Substitutions in a minibinder against beta-lactamase

The target was a beta-lactamase with this sequence: MRITKGVYLVGSGQIRLSNPFDCHVYLVDCGGDLLLIDAGVGLEPELIIANIREEGFDERKVTHLLLTHCHADHAGGCAEIKKRTGCDVVCTEAEGELLEKGTDEEMGLDVAKRSSIYPESYRFTHCKPDRIVDDGEAVRVGEYDIRVIVVPGHSWEPACYLLEMDGYKVLFSSDVVFYGGTIGIGNWPGSSLEEYRRNMRKLSNLSIDALLPGHYLWTLRDGQKSIDKAVENLKLAWVPPAWRHAHQHH

The starting minibinder had this sequence: SRARIYEILVRLLSANHPDLTEEQAEEIVDQFFEVLDDDDDDDDEDDEEEIFLRFTDFLEDQGIKII

In silico complex, binder last:
Amino acid sequence: MRITKGVYLVGSGQIRLSNPFDCHVYLVDCGGDLLLIDAGVGLEPELIIANIREEGFDERKVTHLLLTHCHADHAGGCAEIKKRTGCDVVCTEAEGELLEKGTDEEMGLDVAKRSSIYPESYRFTHCKPDRIVDDGEAVRVGEYDIRVIVVPGHSWEPACYLLEMDGYKVLFSSDVVFYGGTIGIGNWPGSSLEEYRRNMRKLSNLSIDALLPGHYLWTLRDGQKSIDKAVENLKLAWVPPAWRHAHQHH
Amino acid sequence: SRARIYEILVRLLSANHPDLTEEQAEEIVDQFFEVLDDDDDDDDEDDEEEIFLRFTDFLEDQGIKII
């Protein structure tokens, strides 16, 4: 499904575009080279590949998969998608260690199964990252430089990815911040209100047009308002608005 | 298709607002499409980008908070 010029949704459980346990999975046309943001849960990766083909693309032109963080609904498809596309899997160091060899407990998958977010029979398929990236690093994909912004608080080292297309700024925020300024905090390893308070300001003053999160509504205009709302909420004495469904996506 | 977009908007609104009944979510999306039709634009049902952009504006104009 085309979101805007050059940006497509190719996986989503919430809108029944792919497996029910998938996050939003985005595809970016980088001028012939293709970029994926996240990989879904890994239960029906063929549906994501089929959606890429339905948009008229050759999945063998996916050169990069930028993983936002190592929760099952985002990372579980990394191994199988890499196998089918030949892409490089790119993530931060802490998320990459979990992706390669994290236990269910280290990944919060045990808590998610106890919470009925995933079936007890679900098994995470590990994947060795091809490239480790740091905060502030740029990843070249075709015509674009994708900026990495690491914002701890949802998980250990979740990456937001910043893309600029002819002055139009797109932030793939994953579960760091959602439309309306809610945050992805819950009872799993690496979730921290203190880290959110420390790090959310990294997303301030970016003039974001499109906010493309891992779940829920997205926006194609004034995406910075949602980020600014989250920053303001994190300054208050109260626990900020957290989405009521955090435990359903782990 | 417009029917597919209608279903997507109902699902996303219900996910963002679990306190809404399915009927309440459908009523909100129905109101949105009435507003969309009343604007006298050359409504391009294939322009999914414009529909999503206007839906978020509509929610804000109605005072419907996304939480």

All structures and binding effects described here were computed, and only experiments could confirm them.

Candidate 1. R11->D left predicted affinity essentially unchanged. In the binder's first helix, R11 had rested against target I15 and R16, placing like charges close together. Aspartate kept the I15 contact and formed a salt bridge with R16, while binder F52 lost touch with target M1. Pairing opposite charges brought no net gain, perhaps because water competes well for such groups. The starting design remained the incumbent, the best design so far.

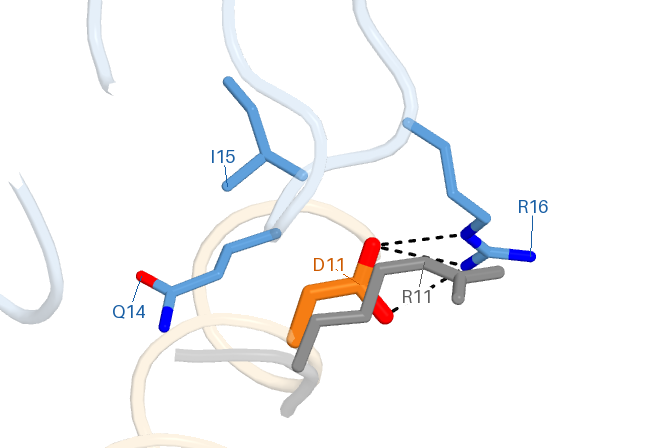
R11->D beside target Q14, I15 and R16, with the old side chain in gray, the new one in orange and target residues in blue. Throughout, dashed lines are the polar contacts of just the one model drawn; the text follows the consensus of the predictions, so the two can differ.

Candidate 2. L12->V was predicted to bind more weakly. From helix 1, leucine had reached a hydrophobic cluster made of target I15, Y216, L217 and W218, whereas the shorter valine reached only L217. Elsewhere, binder I66 picked up target G180, and binder E60 lost its hydrogen bond to target Y179. Valine probably left the cluster underfilled, and leucine was retained.

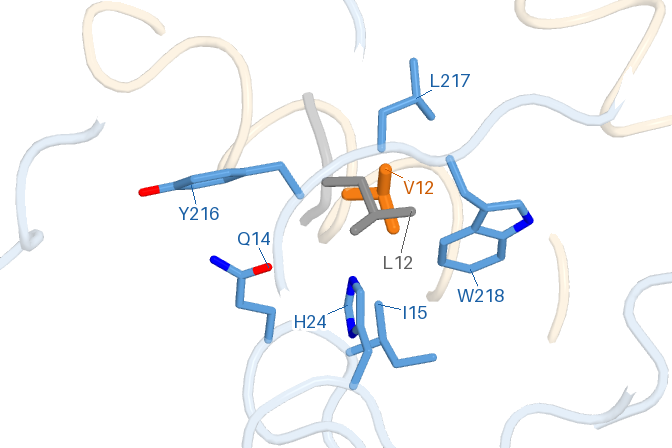
L12->V among target I15, Y216, L217 and W218.

Candidate 3. F52->Y was predicted to bind more tightly. In helix 3, phenylalanine had lain against target M1 and W218. Tyrosine kept W218, traded M1 for L217 and formed a hydrogen bond to the W218 backbone. Its hydroxyl plausibly added a polar anchor while the ring continued to cover hydrophobic surface. Binder E49 also gained contact with target I3, although binder E60 lost its hydrogen bond to target Y179 and binder I67 left target T182. This candidate became the incumbent, and Y52 was carried forward.

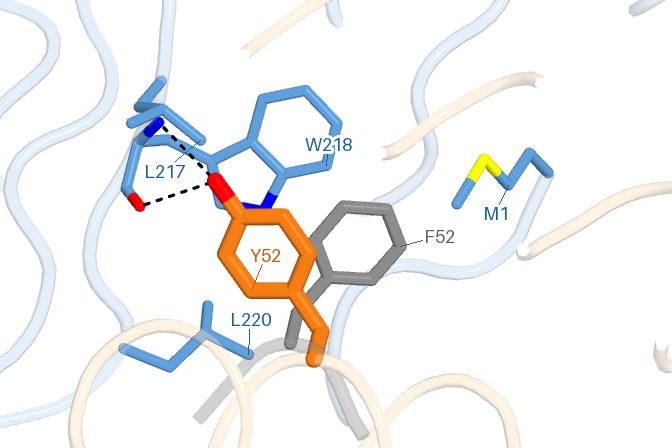
F52->Y with target M1, L217, W218 and L220.

Candidate 4. L59->E sent computed binding sharply down. Binder L59, in helix 3, had only grazed target Y179 and L217, yet with glutamate there the complex could not be modelled reliably. So light a contact does not explain so large a loss. The leucine may have supported the binder's own fold, or a charge may have been costly beside these hydrophobic groups. The incumbent stood.

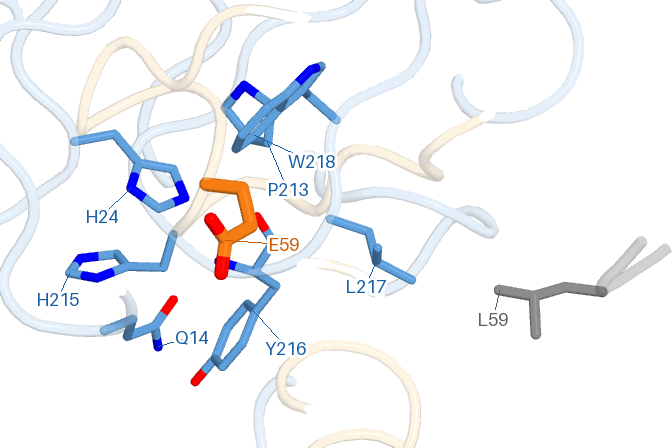
L59->E overlaid on the earlier design's pose, near target Y216, L217 and W218.

Candidate 5. R11->Q was predicted to be tolerated, with no clear gain or loss. In the incumbent, arginine touched target Q14, I15 and R16; glutamine touched only I15 and removed the like-charge pairing. Binder Y52 gained target L220, and binder P18 lost target R244. With positive, negative and neutral side chains faring alike, charge at position 11 appeared to matter little. The substitution was not adopted.

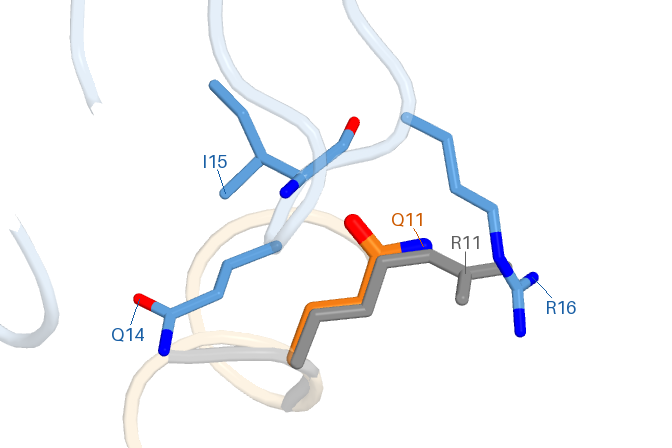
R11->Q beside target Q14, I15 and R16.

Candidate 6. L53->K + E60->S gave a much lower predicted affinity. Both positions lie in helix 3. L53 had leaned on target R221, whereas lysine lay against target L220, and position 60 only brushed target Y179 before and after. A positive charge near R221 may have been unwelcome, and serine favors helices less than glutamate does, but the two effects could not be separated. Neither substitution was kept.

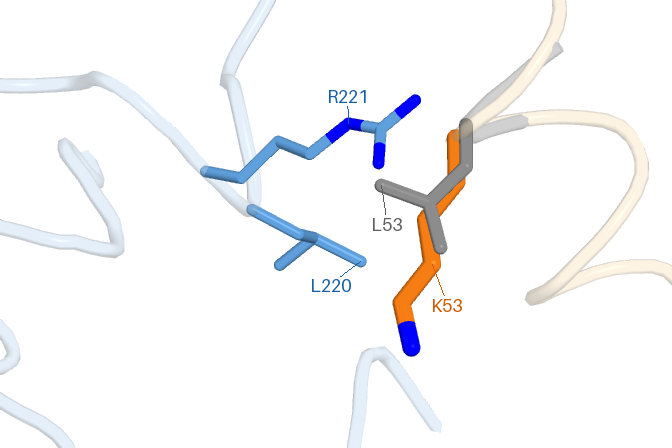
L53->K next to target L220 and R221.

Candidate 7. R4->K + I66->E was predicted to be severely damaging. R4, in helix 1, had skimmed target M1, and I66, in the binder's terminal loop, had rested on target Y179. Neither replacement held a steady contact. Binder Y52 also shifted toward target M1, losing L217 and its hydrogen bond to the W218 backbone, and binder E49 lost target I3. The disturbance around Y52 may have mattered more than the local losses, though which substitution caused it was unclear. The incumbent was unchanged.

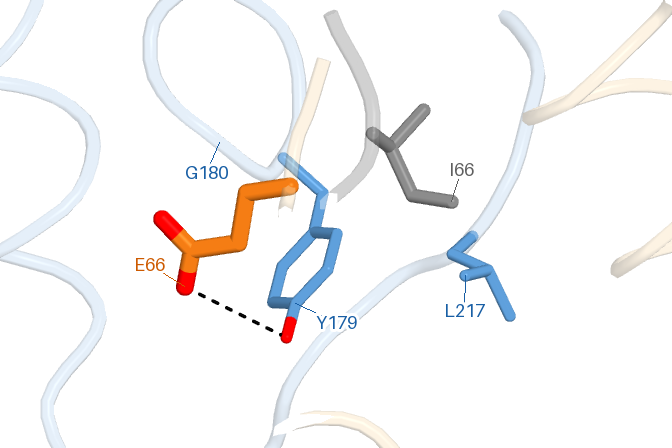
I66->E near target Y179, G180 and L217.

Candidate 8. L20->F + D57->R had a negative predicted effect. Binder loop position 20 made no lasting target contact with either side chain. In helix 3, D57 had formed a salt bridge with target R221; arginine still touched R221 but set one positive charge against another. Binder I67 regained target T182. The charge reversal was the likelier cause, although an effect of F20 on the binder itself could not be excluded. The pair was discarded.

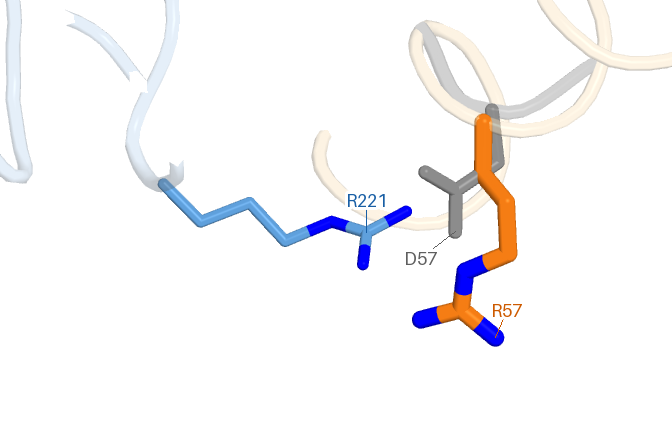
D57->R beside target R221.

Candidate 9. N16->L + L59->E was predicted to bind far more weakly. Binder N16, in helix 1, had contacted target Y216 and L217 and hydrogen-bonded to the L217 backbone, a bond that a leucine side chain cannot make. L59 had lightly touched target Y179 and L217. No dependable bound arrangement emerged, but L59->E had already had that effect alone, so this candidate said little about leucine at position 16. Neither substitution went forward.

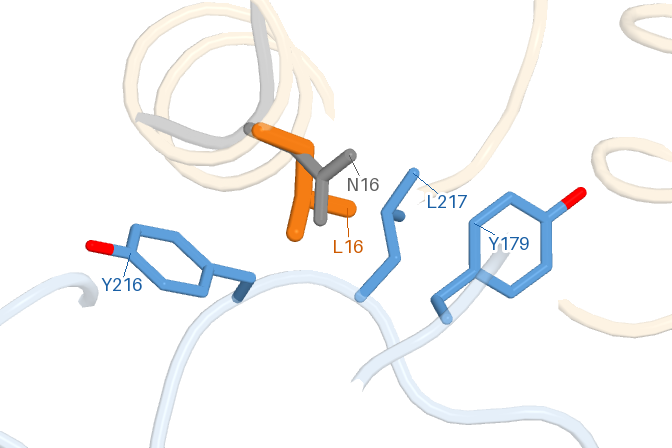
N16->L overlaid on the earlier design's pose, with target Y179, Y216 and L217.

Candidate 10. A15->D + D57->E lowered predicted affinity steeply. In helix 1, A15 had sat against target Q14 and Y216. Aspartate kept these neighbors and added a hydrogen bond to Q14, while E57 preserved the salt bridge to target R221. However, binder Y52 lost target L217 and its bond to the W218 backbone, and binder P18 lost target R244. A larger, charged group at position 15 may have nudged the binder out of place, though the longer E57 could have contributed. The incumbent held.

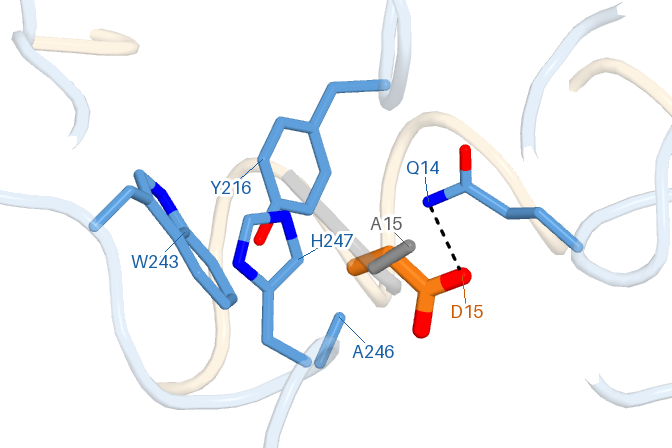
A15->D with target Q14, Y216, W243, A246 and H247.

Candidate 11. T56->F + I66->L drove computed binding far down. Binder T56, in helix 3, and I66 had both rested on target Y179. Their replacements did too, and phenylalanine also reached target T219. Meanwhile binder A15 lost target Q14, binder P18 lost target R244, and binder Y52 exchanged target L217 for M1. The bulky ring may have propped the surfaces apart, but it was not tested alone. Both substitutions were dropped.

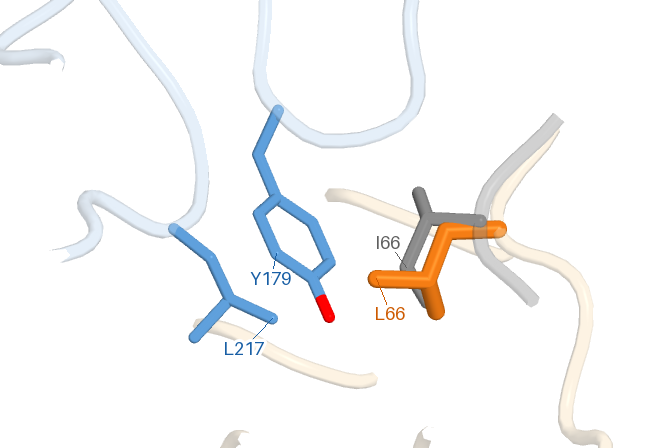
I66->L near target Y179 and L217.

Candidate 12. I5->K + L20->Q was predicted to be damaging. Binder I5, in helix 1, had only a faint contact with target M1; neither K5 nor position 20 engaged the target steadily. New polar contacts appeared along helix 1: binder R4 and R11 hydrogen-bonded to the backbone of target I15 and Q14, respectively, and binder E7 paired with target R16. Yet binder Y52 lost target L217 and its bond to W218, and binder E49 lost target I3. Removing hydrophobic side chains may have altered the binder's internal packing and shifted its fit. The incumbent stayed.

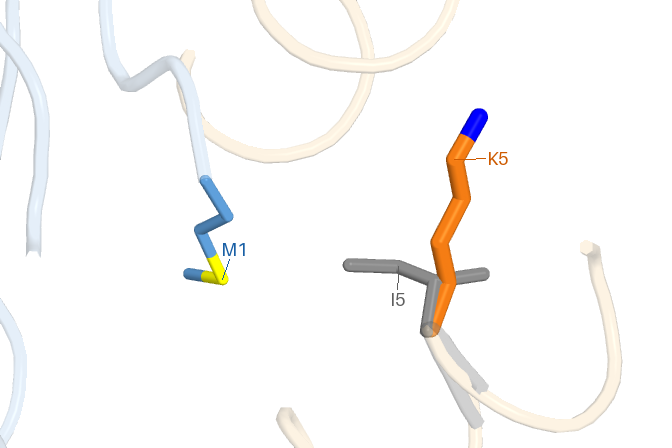
I5->K near target M1.

Candidate 13. A15->G reduced predicted affinity. Without alanine's methyl group, binder position 15 hardly reached target Q14 and Y216, and a new backbone hydrogen bond between binder R11 and target Q14 did not compensate. Glycine probably cost both packing and helix stability. Together with candidate 10, this suggested a site suited to a small, nonpolar side chain, and alanine was kept.

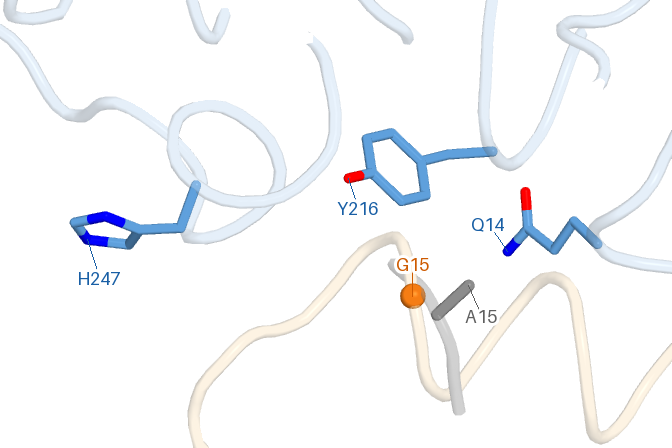
A15->G beside target Q14, Y216 and H247.

Candidate 14. L12->W had a strongly negative predicted effect. Leucine had nestled among target I15, Y216, L217 and W218, and with tryptophan the binder could not be placed with confidence. The large ring was presumably too much for a space that valine had underfilled, so fit seemed to count for more than hydrophobic area. L12 remained.

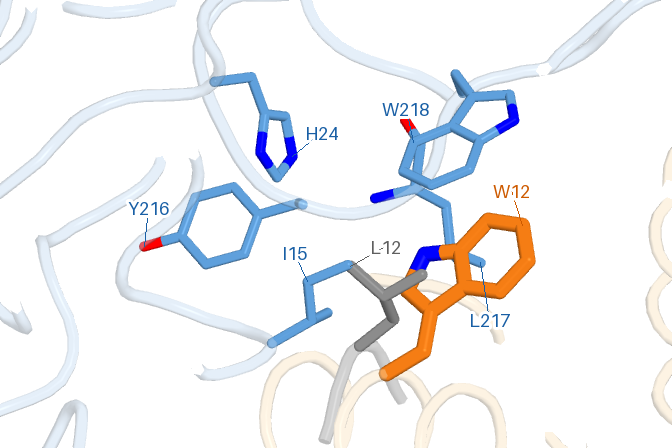
L12->W among target I15, H24, Y216, L217 and W218.

Candidate 15. L12->E + Y52->I was predicted to bind much more weakly. The modelled complex was too uncertain for its contacts to be read. Glutamate would put a charge into the hydrophobic cluster that binder L12 had occupied, and isoleucine lacks the ring and hydroxyl with which binder Y52 had engaged target L217 and W218. Either might have been enough, and neither was adopted.

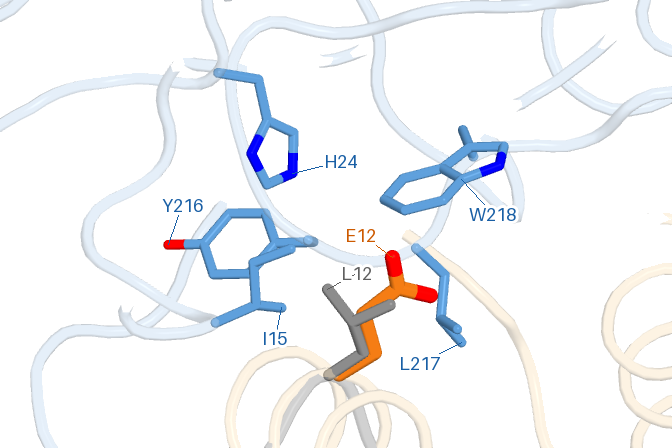
L12->E overlaid on the earlier design's pose, among target I15, Y216, L217 and W218.

Candidate 16. N16->T + E48->F raised predicted affinity. Like asparagine, threonine contacted target Y216 and L217 and hydrogen-bonded to the L217 backbone. In helix 3, E48 had scarcely reached target M1, whereas phenylalanine lay across M1, I3 and W218. Binder Y52 added target L220, while binder E49 gave up target I3. Covering this hydrophobic patch was a plausible source of the gain, but the contribution of T16 was not isolated. Both substitutions were carried into the new incumbent.

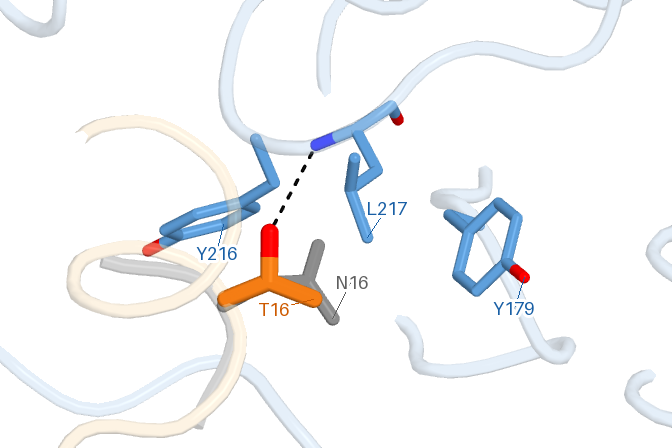
N16->T with target Y179, Y216 and L217.

Candidate 17. L53->I + I66->D left computed binding about level. Isoleucine at binder position 53 met target L220 and R221, as leucine had in the incumbent. Aspartate at position 66 gave up target Y179 and only skirted G180. Unless the substitutions offset each other, that Y179 contact was dispensable, which also cautioned against blaming its loss for the drop in candidate 7. The incumbent was retained.

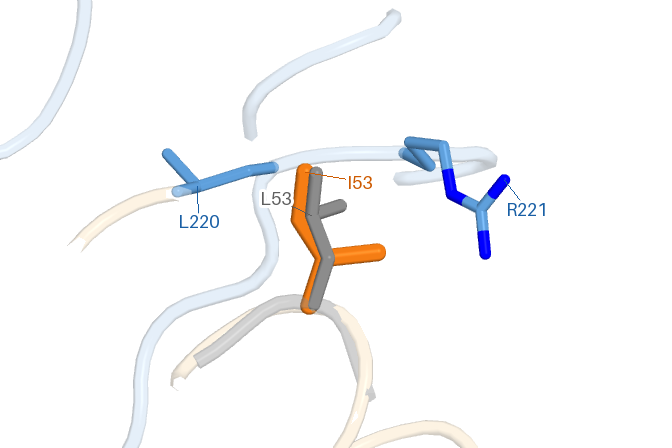
L53->I next to target L220 and R221.

The best design overall was candidate 16, which differed from the start by N16->T + E48->F + F52->Y. Its interface was modelled with confidence, and its predicted affinity was far higher than that of the starting design.

Its sequence was: SRARIYEILVRLLSATHPDLTEEQAEEIVDQFFEVLDDDDDDDDEDDFEEIYLRFTDFLEDQGIKII

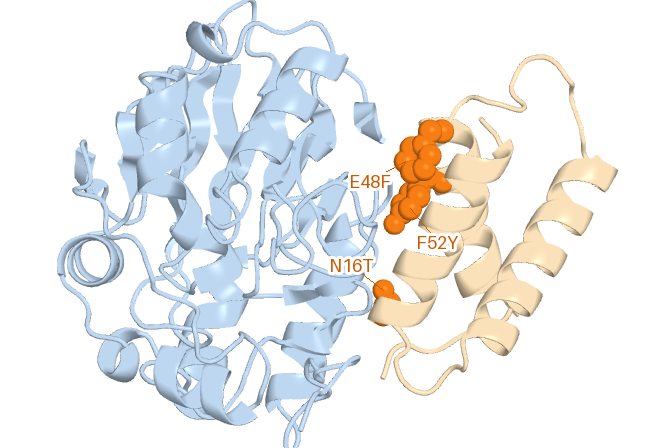
The whole final complex, with the target in pale blue, the binder in pale orange and the side chains that differ from the start as orange spheres.

The predictions favored a binder that closely fitted the hydrophobic surface around target I15, Y216, L217 and W218 and extended to M1 and I3. At its center, they favored leucine at binder position 12 over a smaller or larger side chain, alanine at 15, and tyrosine at 52, able both to pack and to hydrogen-bond to the W218 backbone. The best design also combined an aromatic ring at 48 with a small polar residue at 16 that preserved the bond to the L217 backbone. Binder I8 and F55 completed the packing but were never varied.

Around this center, the predictions were consistent with leucine or isoleucine at binder position 53 and aspartate at 57, opposite target R221. Binder E49 and D19 formed salt bridges with target R2 and R244, respectively, though their value went untested. Position 11 was permissive, and 66 accepted aspartate in one pairing. The predictions argued against glutamate at 59 and, less certainly because other substitutions accompanied them, against charge at 12 or 15, bulk at 56 and positive charge near target R221. Added polar contacts at the edge did not rescue predicted binding when Y52 lost its hold on target L217 and the W218 backbone.